User: The target is a DUF6156 family protein from Derxia, possibly just one domain of it.

Target sequence: MTVTTDTPVLRHFVTYTGVKLPLKLLDEVPESGLSNRNTFFRGWFDAEERVVKIEKSVYGEVELRHSYDYHPNGRVAKAVIELADEQTTVMTFDEDGGLLSSETSETDED

Starting minibinder: SIKKYFKKIVKVLLKNGVSLEELAEIAEEAEEKYKDYESYVDLFEKLYQIIKKKGDEDGQDVIFKVYIKSGNYEKFAKDFIKYLKELIKKLQ

A model of the two together, with the target as the first chain:
Amino acid sequence: MTVTTDTPVLRHFVTYTGVKLPLKLLDEVPESGLSNRNTFFRGWFDAEERVVKIEKSVYGEVELRHSYDYHPNGRVAKAVIELADEQTTVMTFDEDGGLLSSETSETDED
Amino acid sequence: SIKKYFKKIVKVLLKNGVSLEELAEIAEEAEEKYKDYESYVDLFEKLYQIIKKKGDEDGQDVIFKVYIKSGNYEKFAKDFIKYLKELIKKLQ
């Protein structure tokens, strides 16, 4: 019996490219390679190596957070995008990548 | 405000050598072509590629942040296109 774990694997990256979802992370580094970096990305990957959570760290603070759920065909079904202290956007997609809904809630000024 | 994001996008594009004529072409093409989510993603991917070609990492981040903040892509893209048209008209 093969036991498959669903615990996401944390990986670290220097940067990203493009504007499509899910965000594509680039230049993977070991955690030891972060000691002198003010800006870097954390990515959590499921057993199928799809990214399920992303954090952008800037000077020790999380500036941006993404969360992703996927359709069985591997395409994004839901994206939650959080800009720290600004807004959260929740998007849902059909199996062909078509946008079904997008709702943005803005952070109050307090 | 949303206009400060529009100003940031334009500032980045101008910094990277995009002319007023090219901005007008982008606005005209966008008004004709971009009608749904996938086409609005193509607009911002195009803007991102312009900045990437020039190697401006800060500009890439600006485009990404503005794109992600756009949550309601249809409204944001329409407002941005309108802003570009008004800006070009004012500068001519």

Where does the binder sit?

Advisor: Mainly through helices 3 and 4, it covers target strands bearing Tyr16, His66, Ile81 and Met91, and a target loop containing Gly18, Val19 and Lys20. All structures and binding effects here are computed, not measured.

User: What happens to affinity with binder mutations Phe44 to Leu, Tyr48 to Lys, Phe64 to Leu and Lys65 to Ala?

Advisor: Predicted affinity falls. Originally, Tyr48 lies along target residues Tyr16 through Val19, Phe44 grazes Val19, Phe64 meets Leu23, Leu64 and His66, and Lys65 pairs with Glu63. The variant cannot be placed reliably, so lost aromatic packing is only a possible cause.

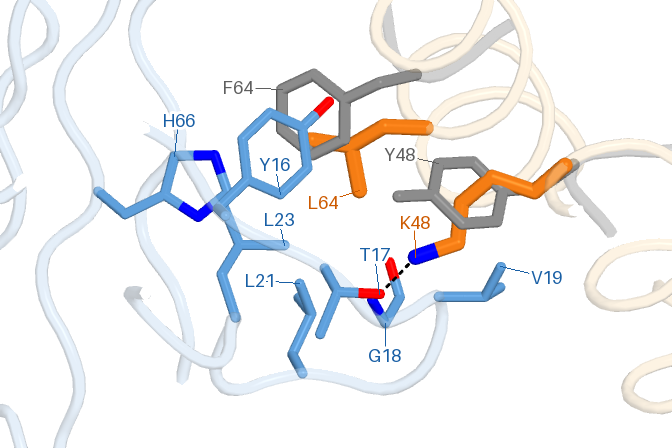
Phe64 to Leu and Tyr48 to Lys near target Val19 and His66, with old side chains gray, new ones orange and target residues blue. Dashes in these pictures mark polar contacts in a single prediction; only those that persist from model to model count as bonds in the text.

User: With Tyr48 to Gln and Asp61 to Met, would binding suffer?

Advisor: Yes, predicted binding suffers. No dependable pose emerges, but a polar side chain replaces the ring beside target Val19, and methionine cannot keep Asp61's salt bridge to target Lys56. Either could matter.

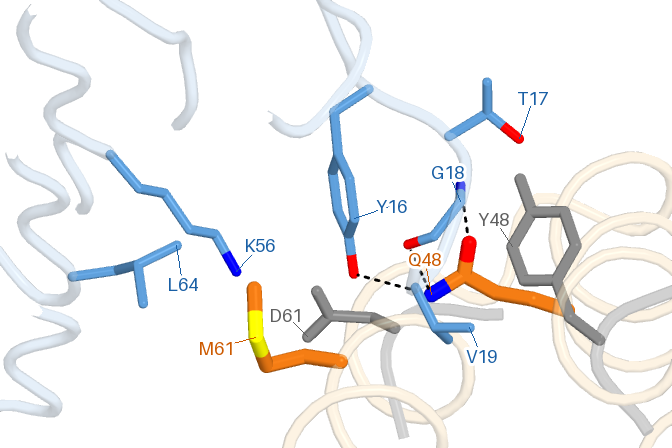
Tyr48 to Gln and Asp61 to Met near target Tyr16, Val19 and Lys56.

User: What's the verdict on Tyr37 to Phe, Glu38 to Leu, Glu45 to Phe and Lys69 to Asn?

Advisor: Unfavorable: much weaker predicted binding, with an uncertain pose. At the start, Tyr37 rests against target Phe93 and Leu99, while Glu38 is peripheral. The mutations remove side chains that bond to the target's Val19 backbone (Glu45) and pair with its Glu86 (Lys69), which may contribute.

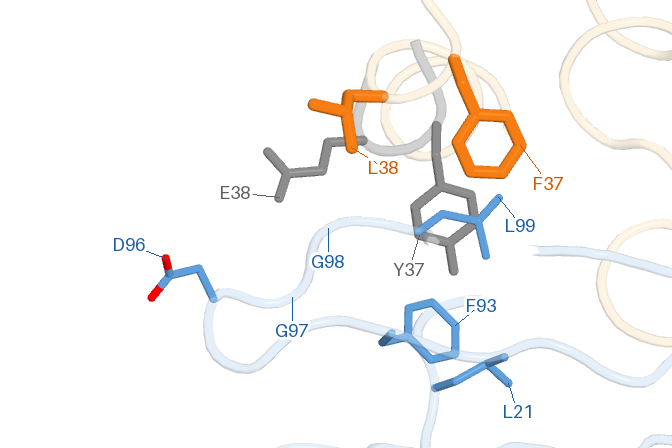
Tyr37 to Phe and Glu38 to Leu, overlaid on the earlier pose, near target Phe93 and Leu99.

User: Evaluate Ile63 to Leu and Ile68 to Leu: better binder, worse or equivalent?

Advisor: A worse binder, by prediction, so the start remains the working design. Ile63 skims target Val19, and Ile68 sits against target Ile81. Leucine is similarly greasy, suggesting that shape matters, though the new contacts are unresolved.

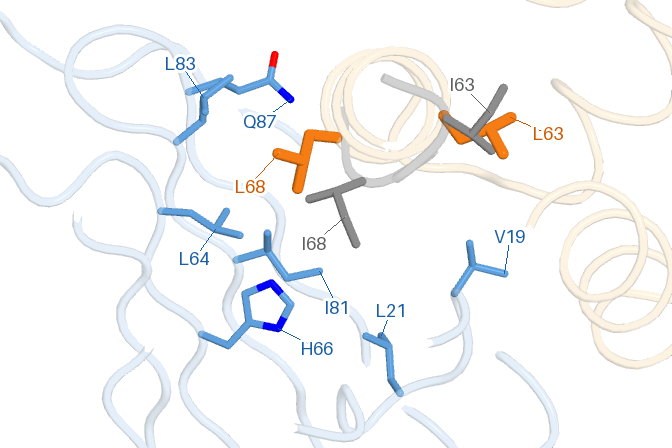
Ile68 to Leu and Ile63 to Leu near target Val19 and Ile81.

User: Would Lys52 to Phe and Gly71 to Ala make binding worse or better?

Advisor: Better, as modelled, and this becomes the working design. Phe52 brushes target Tyr16 as well as Thr17. Position 71 trades a backbone hydrogen bond to target Ser102 for light contact with Met91, Leu99 and Ser102. These faint contacts explain little; alanine may steady helix 4.

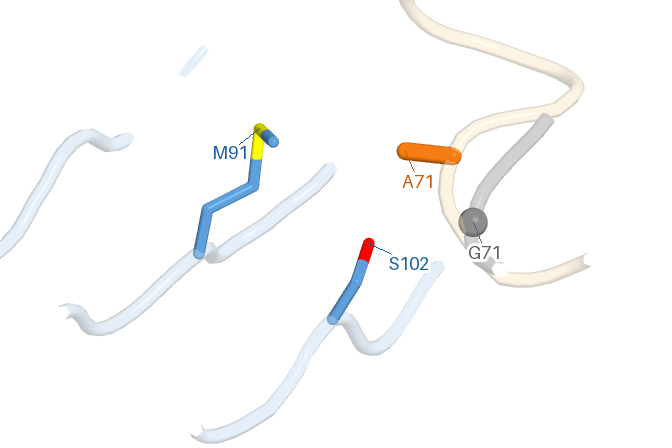
Gly71 to Ala near target Met91 and Ser102, with the old binder overlaid on the new pose.

User: Do Glu45 to Ile, Gln49 to Ser and Phe64 to Ile leave binding intact?

Advisor: No, they severely impair predicted binding and leave no trustworthy pose. Glu45 and Gln49 hydrogen-bond to the target's Val19 backbone and Thr17 respectively, and Phe64 nestles against its Val19, Leu23 and His66. Disturbing any of these could hurt.

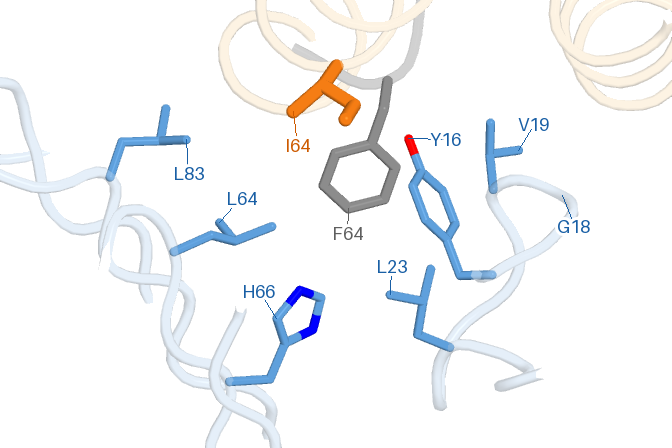
Phe64 to Ile, overlaid on the earlier pose, near target Val19, Leu23 and His66.

User: How does affinity respond to Val41 to Ala, Glu45 to Asp, Tyr48 to Leu and Tyr67 to Phe?

Advisor: Computed affinity rises, and all four carry forward. Asp45 keeps the bond to the target's Val19 backbone and now leans on Lys20. Leu48 covers only target Gly18 and Val19, while Ala41 and Phe67 retain their predecessors' contacts. Binder Gln60 takes over Tyr48's bond to the target's Tyr16 backbone, perhaps because leucine leaves room.

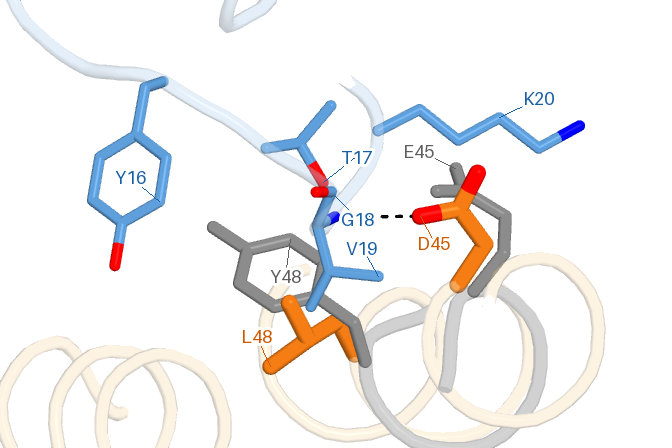
Tyr48 to Leu and Glu45 to Asp along target Tyr16 through Lys20.

User: Would binding suffer from Leu48 to Tyr and Phe67 to Tyr?

Advisor: Yes, the predicted loss is large. Tyr48 reclaims the target's Tyr16 backbone, and binder Gln60 loses that bond and its packing there. Position 67 still meets target Val19. Competition between Tyr48 and Gln60 is plausible, although neither reversal is tested alone.

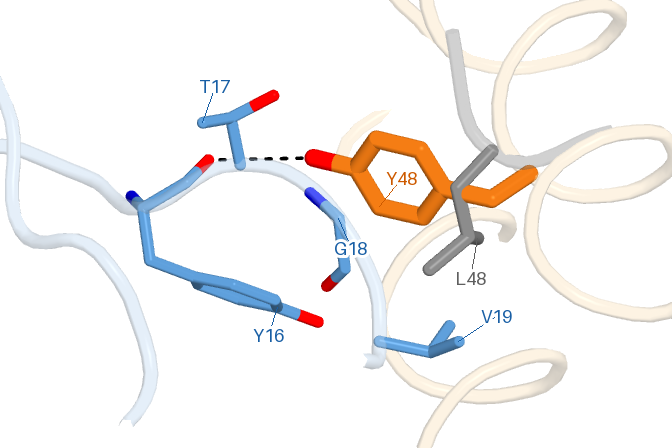
Leu48 to Tyr along target Tyr16 through Val19.

User: What's the verdict on Leu48 to Val, Gln60 to Gly and Lys65 to Arg?

Advisor: Unfavorable: weaker modelled binding. Val48 keeps leucine's partners, but Gly60 gives up hydrogen bonds to target Tyr16 and Thr17 and may loosen its helix. Arg65 preserves a salt bridge to target Glu86 while losing contact with Leu83.

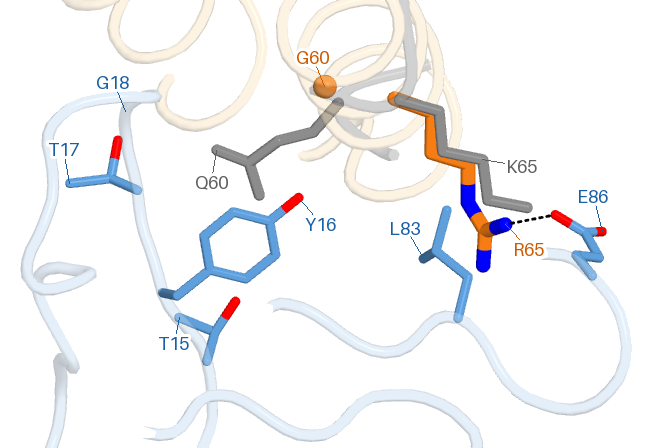
Lys65 to Arg and Gln60 to Gly near target Tyr16, Leu83 and Glu86.

User: Evaluate Phe52 to His, Gln60 to Lys, Phe67 to Tyr and Lys69 to Leu.

Advisor: Equivalent in the predictions, so the working design stays. His52 loses target Thr15 and Leu26, but Lys60 bonds to Thr15 and the Tyr16 backbone, possibly compensating. Positions 67 and 69 still touch target Val19 and Gln87 respectively.

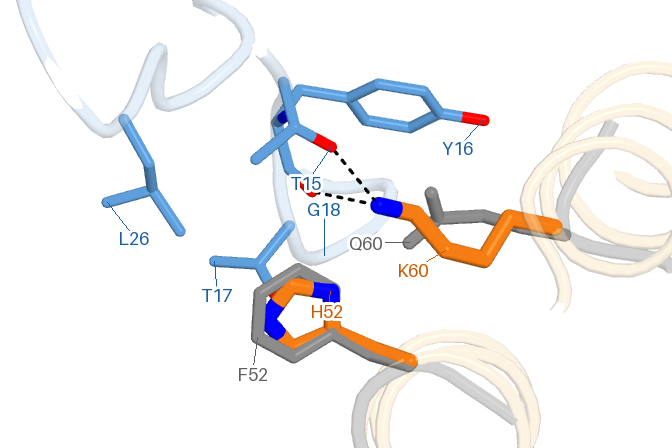
Gln60 to Lys and Phe52 to His near target Thr15, Tyr16 and Leu26.

User: Would Lys33 to Asn, Asp36 to Asn and Asn72 to Gly make binding worse or better?

Advisor: Better, by prediction, and all are kept. None of the old residues holds a steady target contact, and afterward only Gly72 grazes target Leu99. The contacts don't explain the gain.

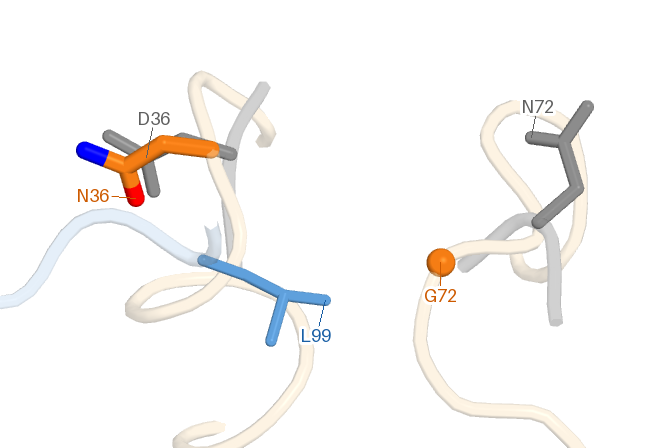
Asn72 to Gly and Asp36 to Asn, shown with target Leu99.

User: Do Tyr40 to Leu and Lys69 to Leu leave binding intact?

Advisor: Yes, predicted binding improves, and both join the working design. Position 40 stays off the interface, and Leu69 rests on target Gln87 as lysine does. Binder Lys4 and Tyr5 now engage target Glu86, so the benefit may be indirect.

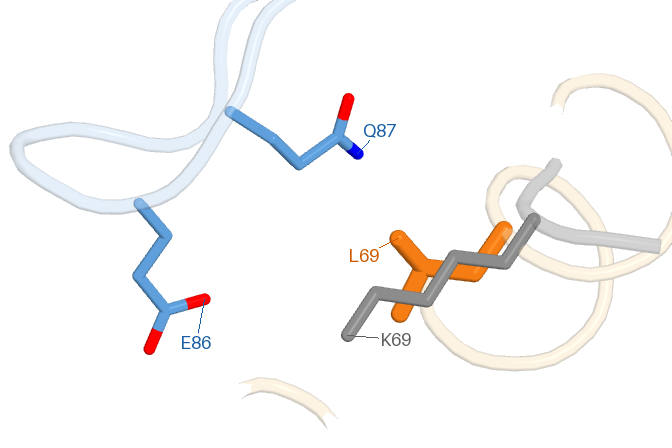
Lys69 to Leu near target Glu86 and Gln87.

User: What happens to affinity with Tyr34 to Val and Asp79 to Leu?

Advisor: Expected affinity falls. Neither position contacts the target steadily, before or after. Binder Gln60 and Phe64 lose packing against target Tyr16, hinting at a subtle shift, but the cause is unclear.

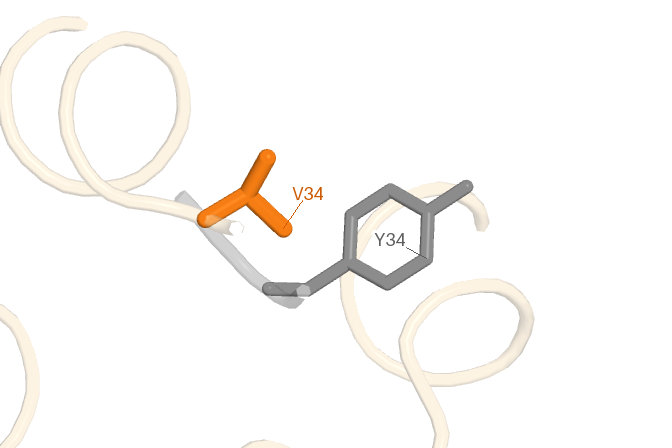
Tyr34 to Val, with no target residue close enough to draw.

User: Would binding suffer from Ile2 to Ser, Ala30 to Leu, Leu47 to Ile and Leu87 to Glu?

Advisor: No, modelled binding improves, and these carry forward. Ile2's faint contact with target Glu106 disappears, and no new side chain engages the target. Elsewhere, binder Phe64 trades target Tyr16 and Leu64 for Ile81, and binder Ile68 gains Met91. The helices may settle differently.

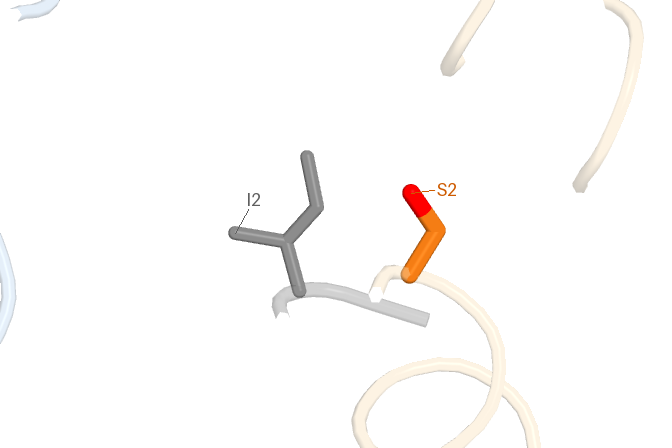
Ile2 to Ser, with the old binder overlaid on the new pose and no target residue near enough to draw.

User: What's the verdict on Asp45 to Trp and Gln49 to Asp?

Advisor: Unfavorable: far weaker predicted binding. Trp45 lies on target Gly18 and Val19, but Asp45's bond to the Val19 backbone vanishes, as do salt bridges from binder Asp45 and Asp42 to target Lys20. Position 49 loses its light touch on target Thr17. Bulk seems a poor substitute for these polar contacts.

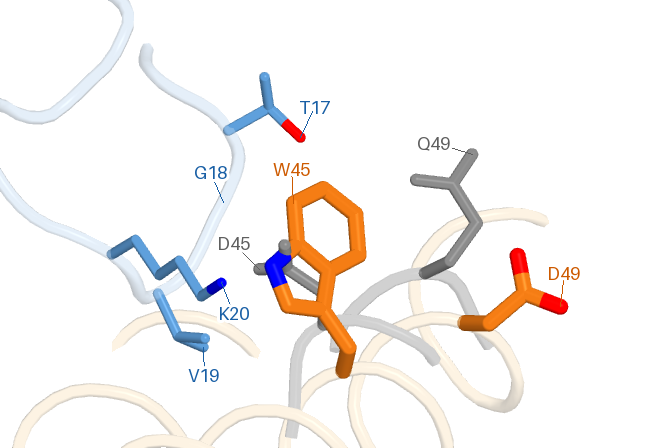
Asp45 to Trp and Gln49 to Asp along target Thr17 through Lys20.

User: Evaluate Asp45 to Glu and Gln60 to Leu: better, worse or equivalent?

Advisor: A much worse binder, as computed. The longer Glu45 still bonds to the target's Val19 backbone but loses Lys20. Leu60 keeps its own backbone bond and packing with target Tyr16, yet its side chain cannot hydrogen-bond. Either loss may be responsible.

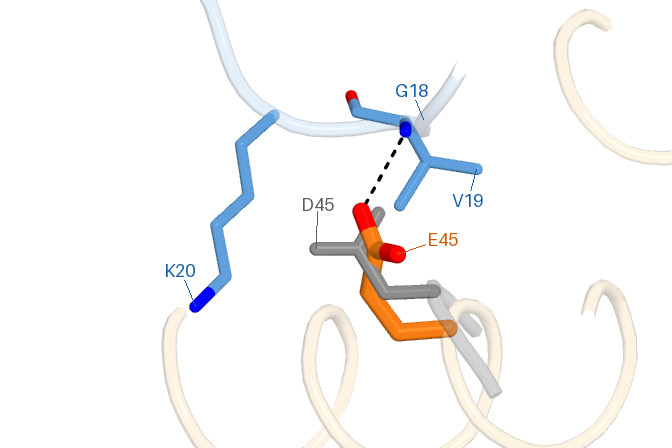
Asp45 to Glu beside target Gly18, Val19 and Lys20.

User: Would Leu48 to Met and Asp61 to Pro make binding worse or better?

Advisor: Neither, by prediction, so they are not kept. Met48 still covers target Gly18 and Val19, though not Thr17. Pro61 forfeits hydrogen bonds to target Tyr16 and the salt bridge to Lys56, suggesting these are dispensable here.

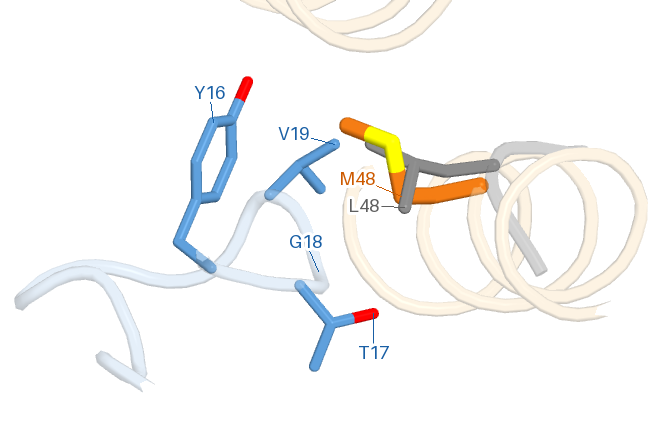
Leu48 to Met along target Tyr16 through Val19.

User: Which design is best overall?

Advisor: The working design completed by Ser2, Leu30, Ile47 and Glu87. It is predicted to bind far better than the start, with a confidently modelled interface.

Final sequence: SSKKYFKKIVKVLLKNGVSLEELAEIAEELEENYKNYESLADLFDKILQIIFKKGDEDGQDVIFKVFILSAGYEKFAKDFIKYLKEEIKKLQ

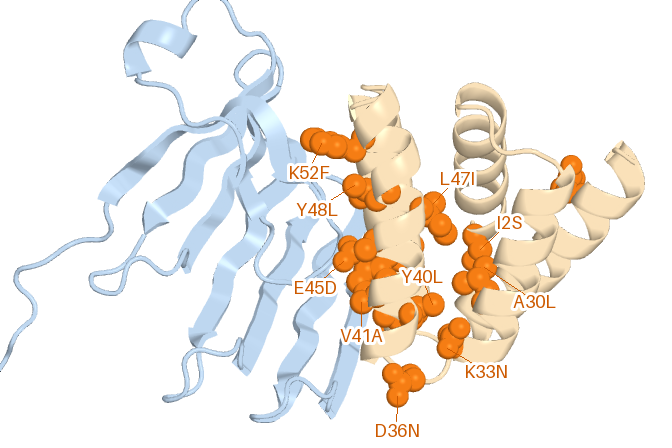
The final complex, with the target pale blue, the binder pale orange and side chains that differ from the start as orange spheres.

User: What does this target want from a binder?

Advisor: The predictions favor a close fit along target Tyr16 through Lys20. That means a short acid at binder position 45 to reach the Val19 backbone and Lys20, a medium nonpolar side chain such as leucine or methionine at 48, and a hydrogen-bond donor such as glutamine or lysine at 60 for the Tyr16 backbone. They also favor hydrophobic cover: binder Phe64 over target Leu23 and His66, Ile68 over Ile81 and Met91, Phe52 over Thr17 and Leu26, and Tyr37 over Phe93 and Leu99.

Variants fare worse with hydrophobic residues at binder position 45, lysine, glutamine or tyrosine at 48, glycine or leucine at 60, or no ring at 64. Because the mutations come in groups, each preference is an inference, and positions away from the interface also appear to matter.